# Fitting a minibinder to a universal stress protein

The surface this binder covers has two neighbouring parts. One is a helical stretch lined with threonine, alanine and leucine, and the other is a glycine-rich loop that runs into a short, hydrophobic helix. Both belong to a universal stress protein from Ferrimicrobium sp., and the sequence used here may represent a single domain of it.

Target: MRQGNKIGDPNMETSSFDKNGVVLVGYDGSEYAQEALDYAAQEAKLRGASVAIAIAWEIGGYDFGVTAGTLKTLSHAAEAILETGAAFMRDKYPDVAFQTHLLEGEPAYALIELAKEADMVVVGARGRGGFSALLLGSVSDQLIHHAEVPVLVVRH

Starting binder, 85 residues: MSRRERRRRVHRALRRYLRRNGLKAARLVIEDIIPRRRDVYFVVAFSSEDGRETDEFDYIELALVRRNDDGDFDVLDHQFVDIRR

Co-folded model of the target and the binder:
């Protein structure tokens, strides 16, 4: 039996904004994203803020050809990946509020737009690992150039 | 390369990858192969640890693969999601 990502109840609940702010983290379940989440949670704890955990991917892309069945499978997988982040928060940071977000569309653009509602955004550095890491290979560059809030890029 | 031949070669590459990494996948079914950039594809597949032919699978396999000069595929990255009840 394998250990790894497992289907569970995703935290799709939208919470009210924390009056003390929100730390946004781009999350794909990779080691780099898990390190980014850990930093985001520490920062949120220091600020008395909450964490917003977001997976952002271009399901099917603009070019299409992806069936409805494949889109459902990918959404299901994305929700399960988000649940790994939620489980991490509940286990290591039970005193830090969080919510999860499944974002569809171009990852950098989606994160930049959501970051407008946050106090900062945290992402892993470019590198190997995870599909969102490959898809997000340019996300840190785009965030640095276009985000309207502080950007923390977590390097290994 | 035809879509059928590509699917067959991707299937072989993913099965080999799973075996080499100690991941049981007696049954493996490619759902889709989605182009991402030149010679790079995103692969969505289902797998089960045993070989019984049922509609139920144990895992969703997500892989990023690159076509090499031989026309075969290398797995660049992989995740799986446990979908057992």

The binder lays a four-stranded sheet across this surface. On its first strand, E31 and D32 hydrogen-bond to the target's threonines, T70 and T73. The middle strands bring the binder's F42, V44, F46, I60 and L62 against a patch formed by target residues T73, L74, A77 and F131. The fourth strand spans both parts of the site, with binder D77 beside target G129 and G130, and binder V81 over target A77 and A80.

All structures here are modeled, so every effect on binding is a prediction and not a measurement. Each round makes a change to the reference, meaning the best design so far, and compares the two.

## Round 1: E31→K

E31→K is predicted to diminish binding sharply. In the reference, this first-strand glutamate rests against the target's T73 and hydrogen-bonds to both T70 and T73. Lysine only grazes T73, and the binder settles into a different position. Its I34 leaves target V66 for T70 and L74, its F46 moves from T73 to H76, and its I60 loses T73.

A carboxylate readily accepts hydrogen bonds from threonine hydroxyls, whereas lysine's amine can only donate them. Losing that pairing probably unsettles the sheet. The starting design remains the reference.

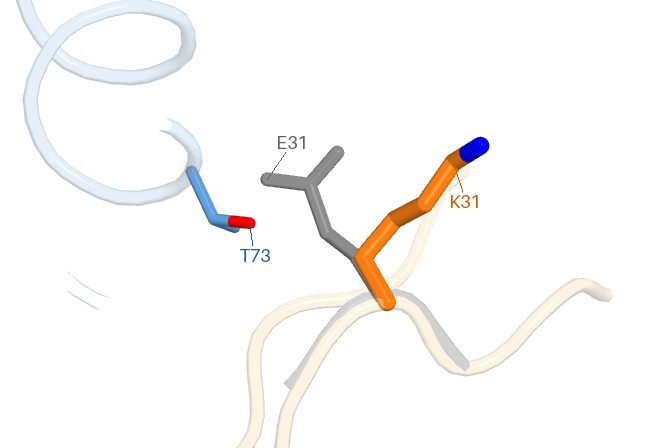
E31→K near target T73, with the old binder laid onto the new pose; in the close-ups, the old side chain is gray, the new one orange and target residues blue. These views use one predicted model apiece and draw its polar contacts as dashes; the text goes by what most predictions agree on, which may be fewer bonds.

## Round 2: D32→A

The D32→A variant is a poorer predicted binder. Alanine still touches the target's T70 but cannot make the aspartate's hydrogen bond to it. Other contacts go too: binder E31 loses its bond to target T73, V44 loses touch with T73, and D77 no longer bonds to the backbone of target G130.

Since contact with T70 survives, the likely value of D32 lies in its polar tip, which may help hold the first strand in place. The aspartate stays.

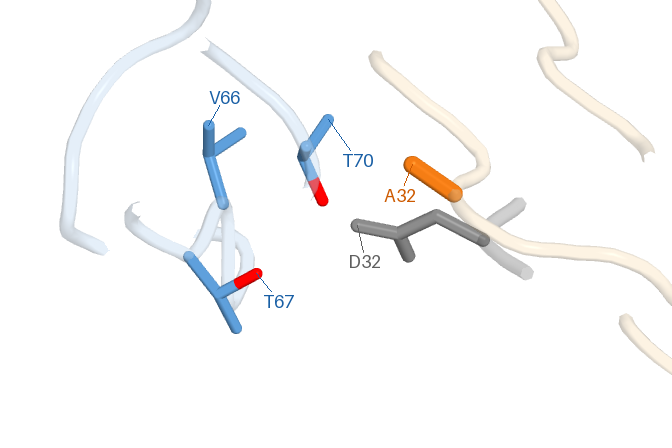
D32→A, shown with target V66, T67 and T70.

## Round 3: Y59→F

Predicted binding is essentially unchanged by Y59→F. The change removes a hydroxyl from a third-strand residue, and neither ring makes lasting contact with the target. The binder does move, giving up the hydrogen bond from its E31 to target T70 and the contact between its V81 and target A80. Those losses carry no evident cost, but nothing is gained, so the tyrosine is kept.

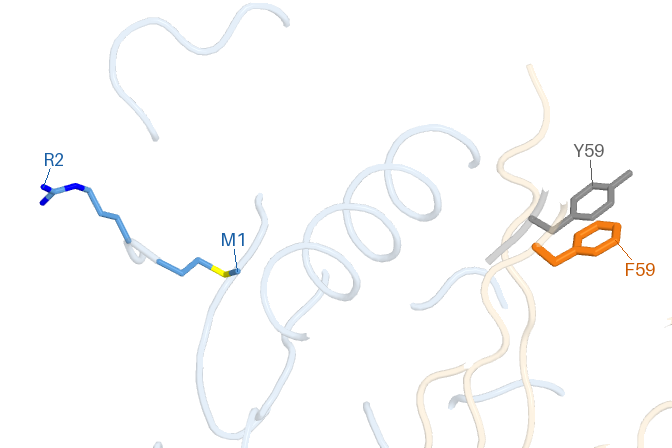
Y59→F, shown with target M1 and R2.

## Round 4: F46→K

F46→K is predicted to boost binding. This second-strand position lies against the target's T73 both before and after. Elsewhere, binder D77 gains a hydrogen bond to the backbone of target G129, while binder E31 loses its bond to T70 and retains the one to T73.

Lysine has a long hydrocarbon stem that can cover a threonine's methyl group while its charged tip stays in water. That may suit a partly polar spot better than a phenyl ring does, although the local contacts alone do not explain the gain. The K46 design becomes the reference.

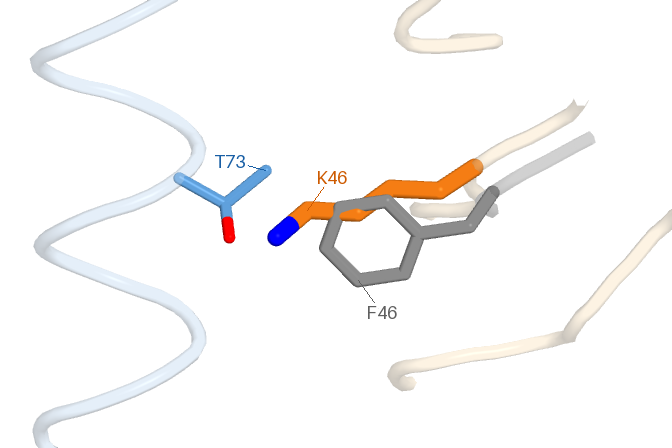
F46→K beside target T73.

## Round 5: V44→W

With V44→W, expected affinity falls steeply. The valine sits in the middle of the second strand, fitted against the target's T73 and L74. The tryptophan variant yields no reliable bound arrangement, so its contacts cannot be described.

A plausible reading is that the sheet lies too close to the helix here to admit a bulky indole. Valine, which is compact and favors strands, is retained.

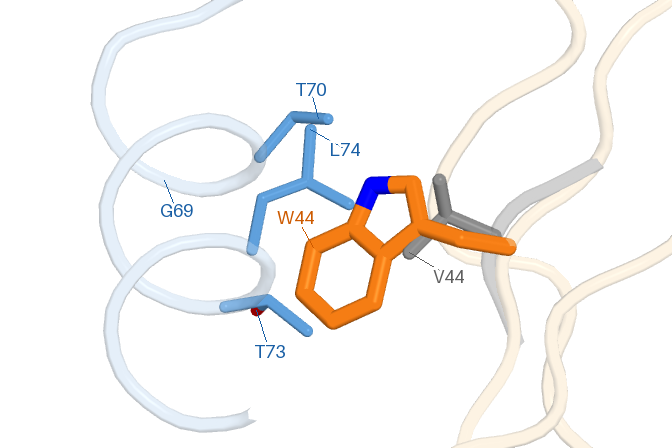
V44→W near target G69, T70, T73 and L74, with the variant laid onto the earlier design's pose.

## Round 6: E31→A

E31→A makes a much poorer predicted binder. The reference's glutamate lies against target T73 and hydrogen-bonds to it, while alanine manages only a faint touch on T70. Across the interface, binder F42 loses target L134, and binder D77 loses its bond to the G129 backbone.

This helps interpret round 1. Alanine adds neither bulk nor positive charge, yet it too is heavily penalized. The shared problem appears to be the absence of a side chain that can reach T73 and accept its hydrogen bond. E31 stays.

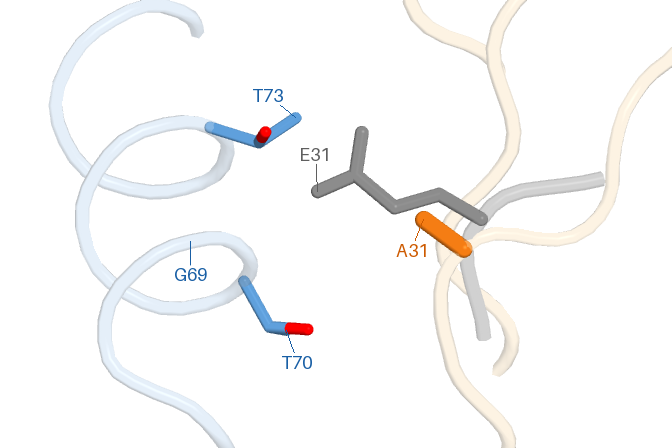
E31→A, shown with target G69, T70 and T73.

## Round 7: K46→N

K46→N is expected to reduce affinity. Where lysine lies along the target's T73, the shorter asparagine scarcely reaches it. Binder D77 also loses its hydrogen bond to target G129, and new contacts from D77 to target F131 and from binder L62 to target W57 do not make up the difference.

Polarity alone therefore seems insufficient at position 46. Phenylalanine offers reach and asparagine a polar end, but lysine has both, which may be why it fares best of the three. The reference keeps K46.

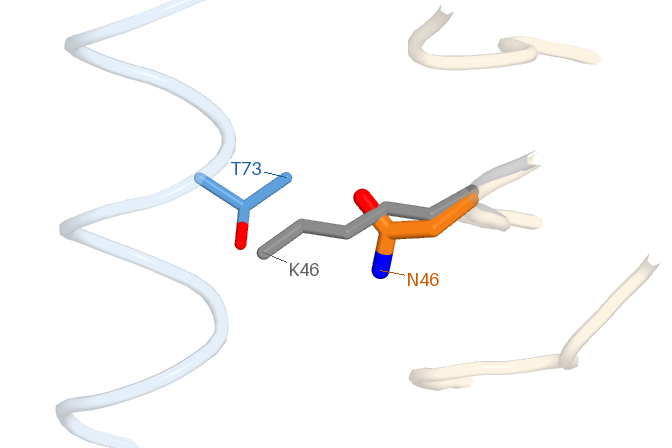
K46→N near target T73, with the old binder laid onto the new pose.

## Round 8: V81→F

A large drop in predicted binding follows V81→F. On the fourth strand, valine nestles against the target's A77, A80 and I81. Phenylalanine meets the same residues, but the binder is displaced. Its D77 loses both contact and hydrogen bond with target G129 and now touches F131, while its L62 picks up target L74.

The alanines probably form a shallow seat that a valine fills and a ring overfills, so touching the same partners need not mean fitting them equally well. The change is dropped.

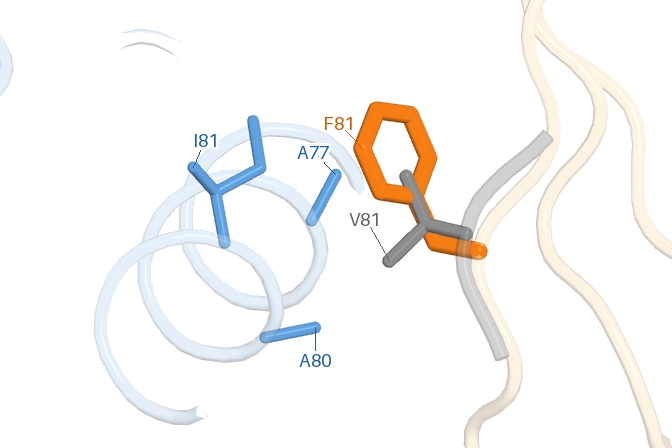
V81→F against target A77, A80 and I81.

## Round 9: H78→Y

H78→Y leaves expected affinity about where it was. The fourth-strand histidine only skims the target's G130 and F131, and tyrosine is similarly tentative with G129 and F131. Next door, binder D77 trades its contact and hydrogen bond with G129 for a contact with F131.

Neither ring really engages the target, which may explain the indifference. The result also suggests that losing the G129 bond is not, by itself, behind the earlier declines. H78 is kept.

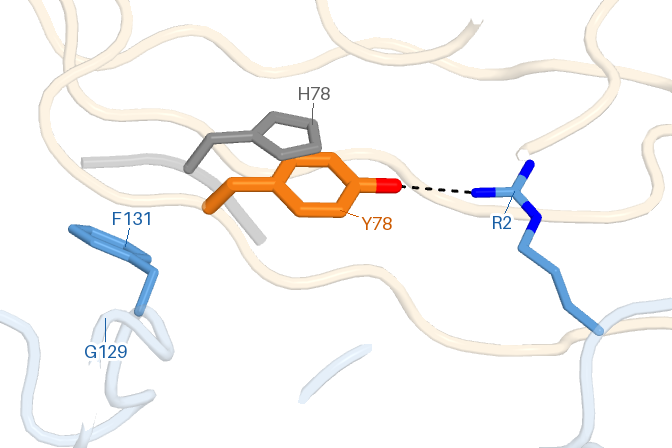
H78→Y, shown with target R2, G129 and F131.

## Round 10: L23→Y

The L23→Y variant is neither a better nor a poorer predicted binder. Position 23 sits in a binder loop, where neither side chain has a consistent partner on the target. Binder Q79 gains a contact with target G130, to no apparent effect. The added ring seems to have nothing on the target to work with, and the reference is unchanged.

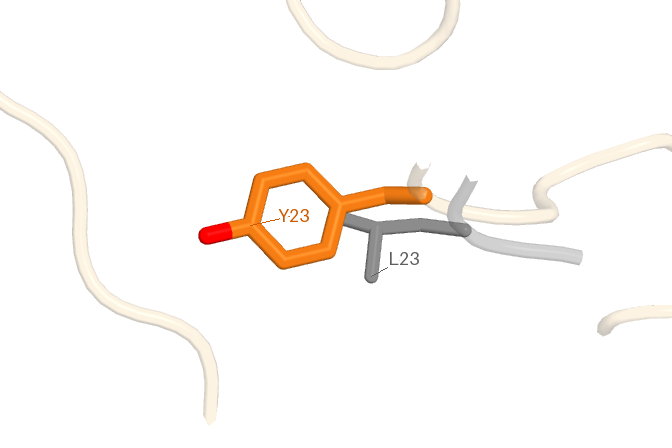
L23→Y, with no target residue close enough to be drawn.

## Round 11: L64→H

L64→H has little effect on predicted binding. Leucine and histidine both meet the target's L134 from the third strand, and the bond from binder D77 to the G129 backbone again disappears without a clear penalty.

Histidine is more polar than leucine, but its flat ring can still lie against a hydrophobic neighbour. This contact may be exposed enough to tolerate either. Leucine stays.

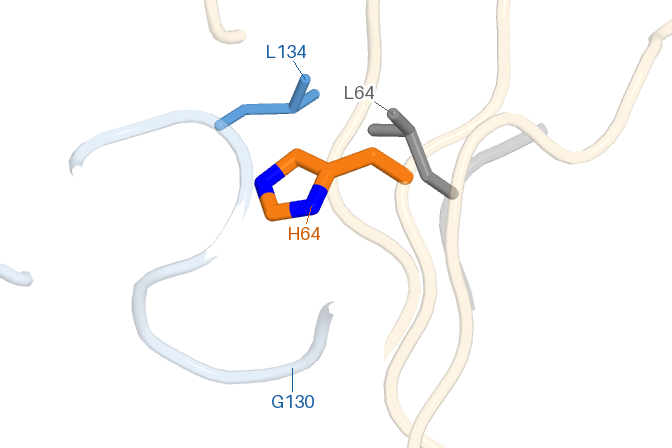
L64→H, shown with target G130 and L134.

## Round 12: F80→R

F80→R is expected to enhance affinity. Neither the phenylalanine nor the arginine holds any sustained contact with the target. The one gain is next door, where binder Q79 now lies against target G129.

Side chains alternate between the faces of a strand, so with Q79 and V81 facing the target, position 80 probably points away. Arginine might alter how the fourth strand sits, or contribute through longer-range electrostatics, but the contacts do not establish a cause. The design with K46 and R80 becomes the reference.

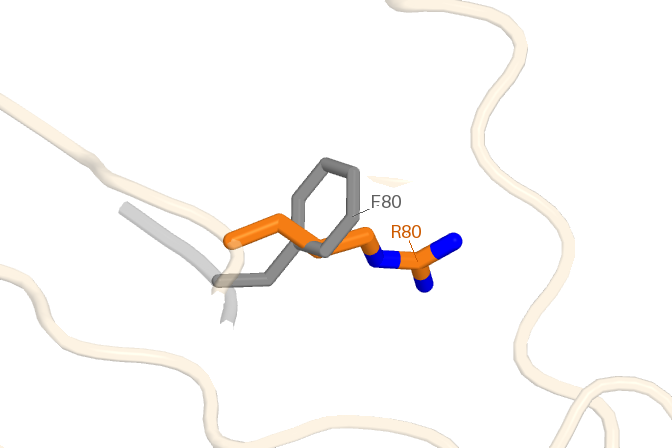
F80→R, with no target residue near enough to be shown.

## Round 13: D82→Q

Expected affinity holds steady with D82→Q. Both side chains, farther along the fourth strand, do no more than brush the target's A80. Removing the negative charge and lengthening the side chain changes no other contacts, consistent with a position that mostly faces water. The change is not adopted.

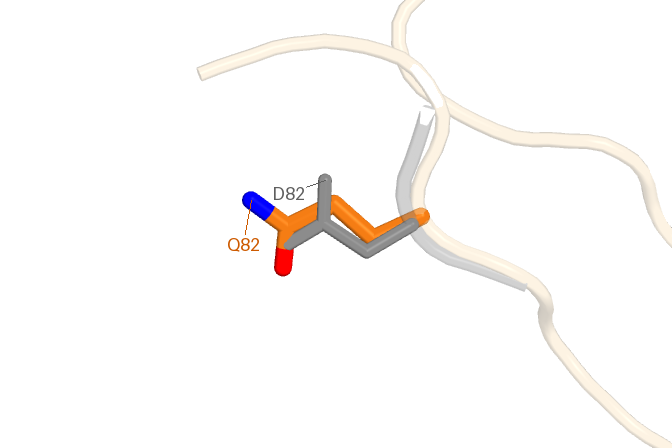
D82→Q, with no target residue within drawing range.

## Round 14: H78→Y

H78→Y, now made alongside R80, again brings no appreciable change in predicted binding. Histidine and tyrosine each make glancing contact with the target's G129 and G130, and the rest of the interface holds. Similar results in two backgrounds support the view that this position is peripheral. Histidine remains.

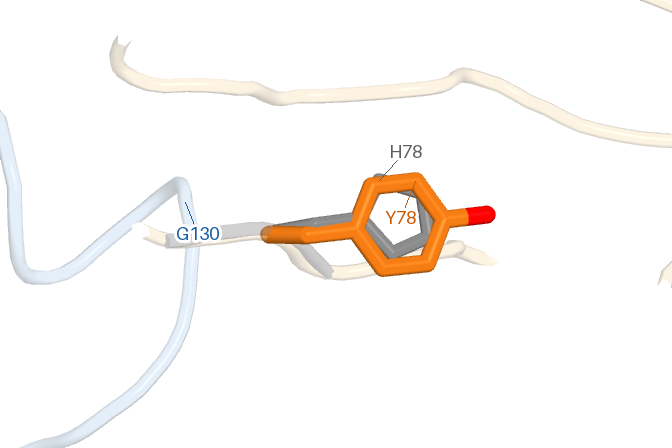
H78→Y near target G130.

## Round 15: I60→Y

I60→Y gives a predicted binder on a par with the reference. From the third strand, isoleucine covers the target's T73, H76 and A77. Tyrosine covers the same residues and adds a hydrogen bond to H76, while binder K46 loses its contact with T73.

The gain and loss may offset each other, or the new bond may be worth little because both partners could otherwise bond to water. There is evidently room for a ring here, but the change is not carried forward.

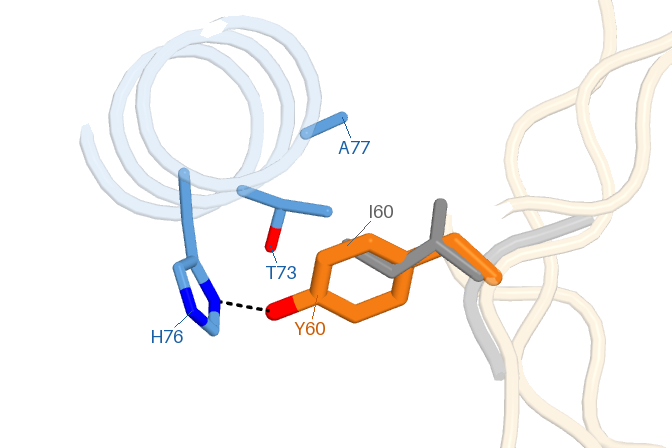
I60→Y against target T73, H76 and A77.

## The final design

The best design overall is the one from round 12, carrying F46→K + F80→R. It is a much better predicted binder than the starting design, and its interface is modeled with confidence.

Final binder: MSRRERRRRVHRALRRYLRRNGLKAARLVIEDIIPRRRDVYFVVAKSSEDGRETDEFDYIELALVRRNDDGDFDVLDHQRVDIRR

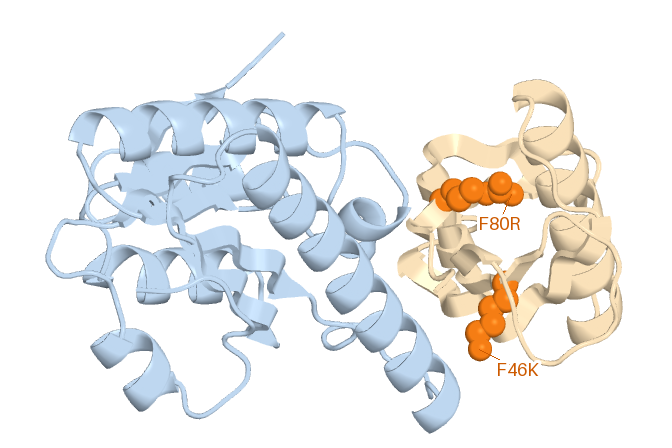
The whole final complex, with the target in pale blue, the binder in pale orange and the side chains that differ from the start as orange spheres.

## What this target wants

The predictions favor hydrogen-bond acceptors opposite the target's threonines: binder E31 for T73 and D32 for T70. Alanine at either position, or lysine at 31, is expected to reduce affinity. At binder position 46, also beside T73, they favor the long, polar-tipped lysine over phenylalanine or asparagine.

Against the target helix, compact hydrophobic side chains fare best: binder V44 on T73 and L74, and V81 on A77 and I81. Large aromatics are the thing to avoid at these two positions. Binder position 60 is more forgiving, taking isoleucine or tyrosine, and position 64 accepts leucine or histidine.

In the final model, binder F42 and L62 cover the hydrophobic patch around target F131 and L134, while R36, D77 and Q79 hydrogen-bond to the backbone of the target's loops. These residues are never varied, so their preferences remain untested.

Away from the main contacts, the changes tried at binder positions 23, 59, 78 and 82 make little predicted difference. Position 80 is the exception, where the predictions favor arginine over phenylalanine even without a direct partner on the target.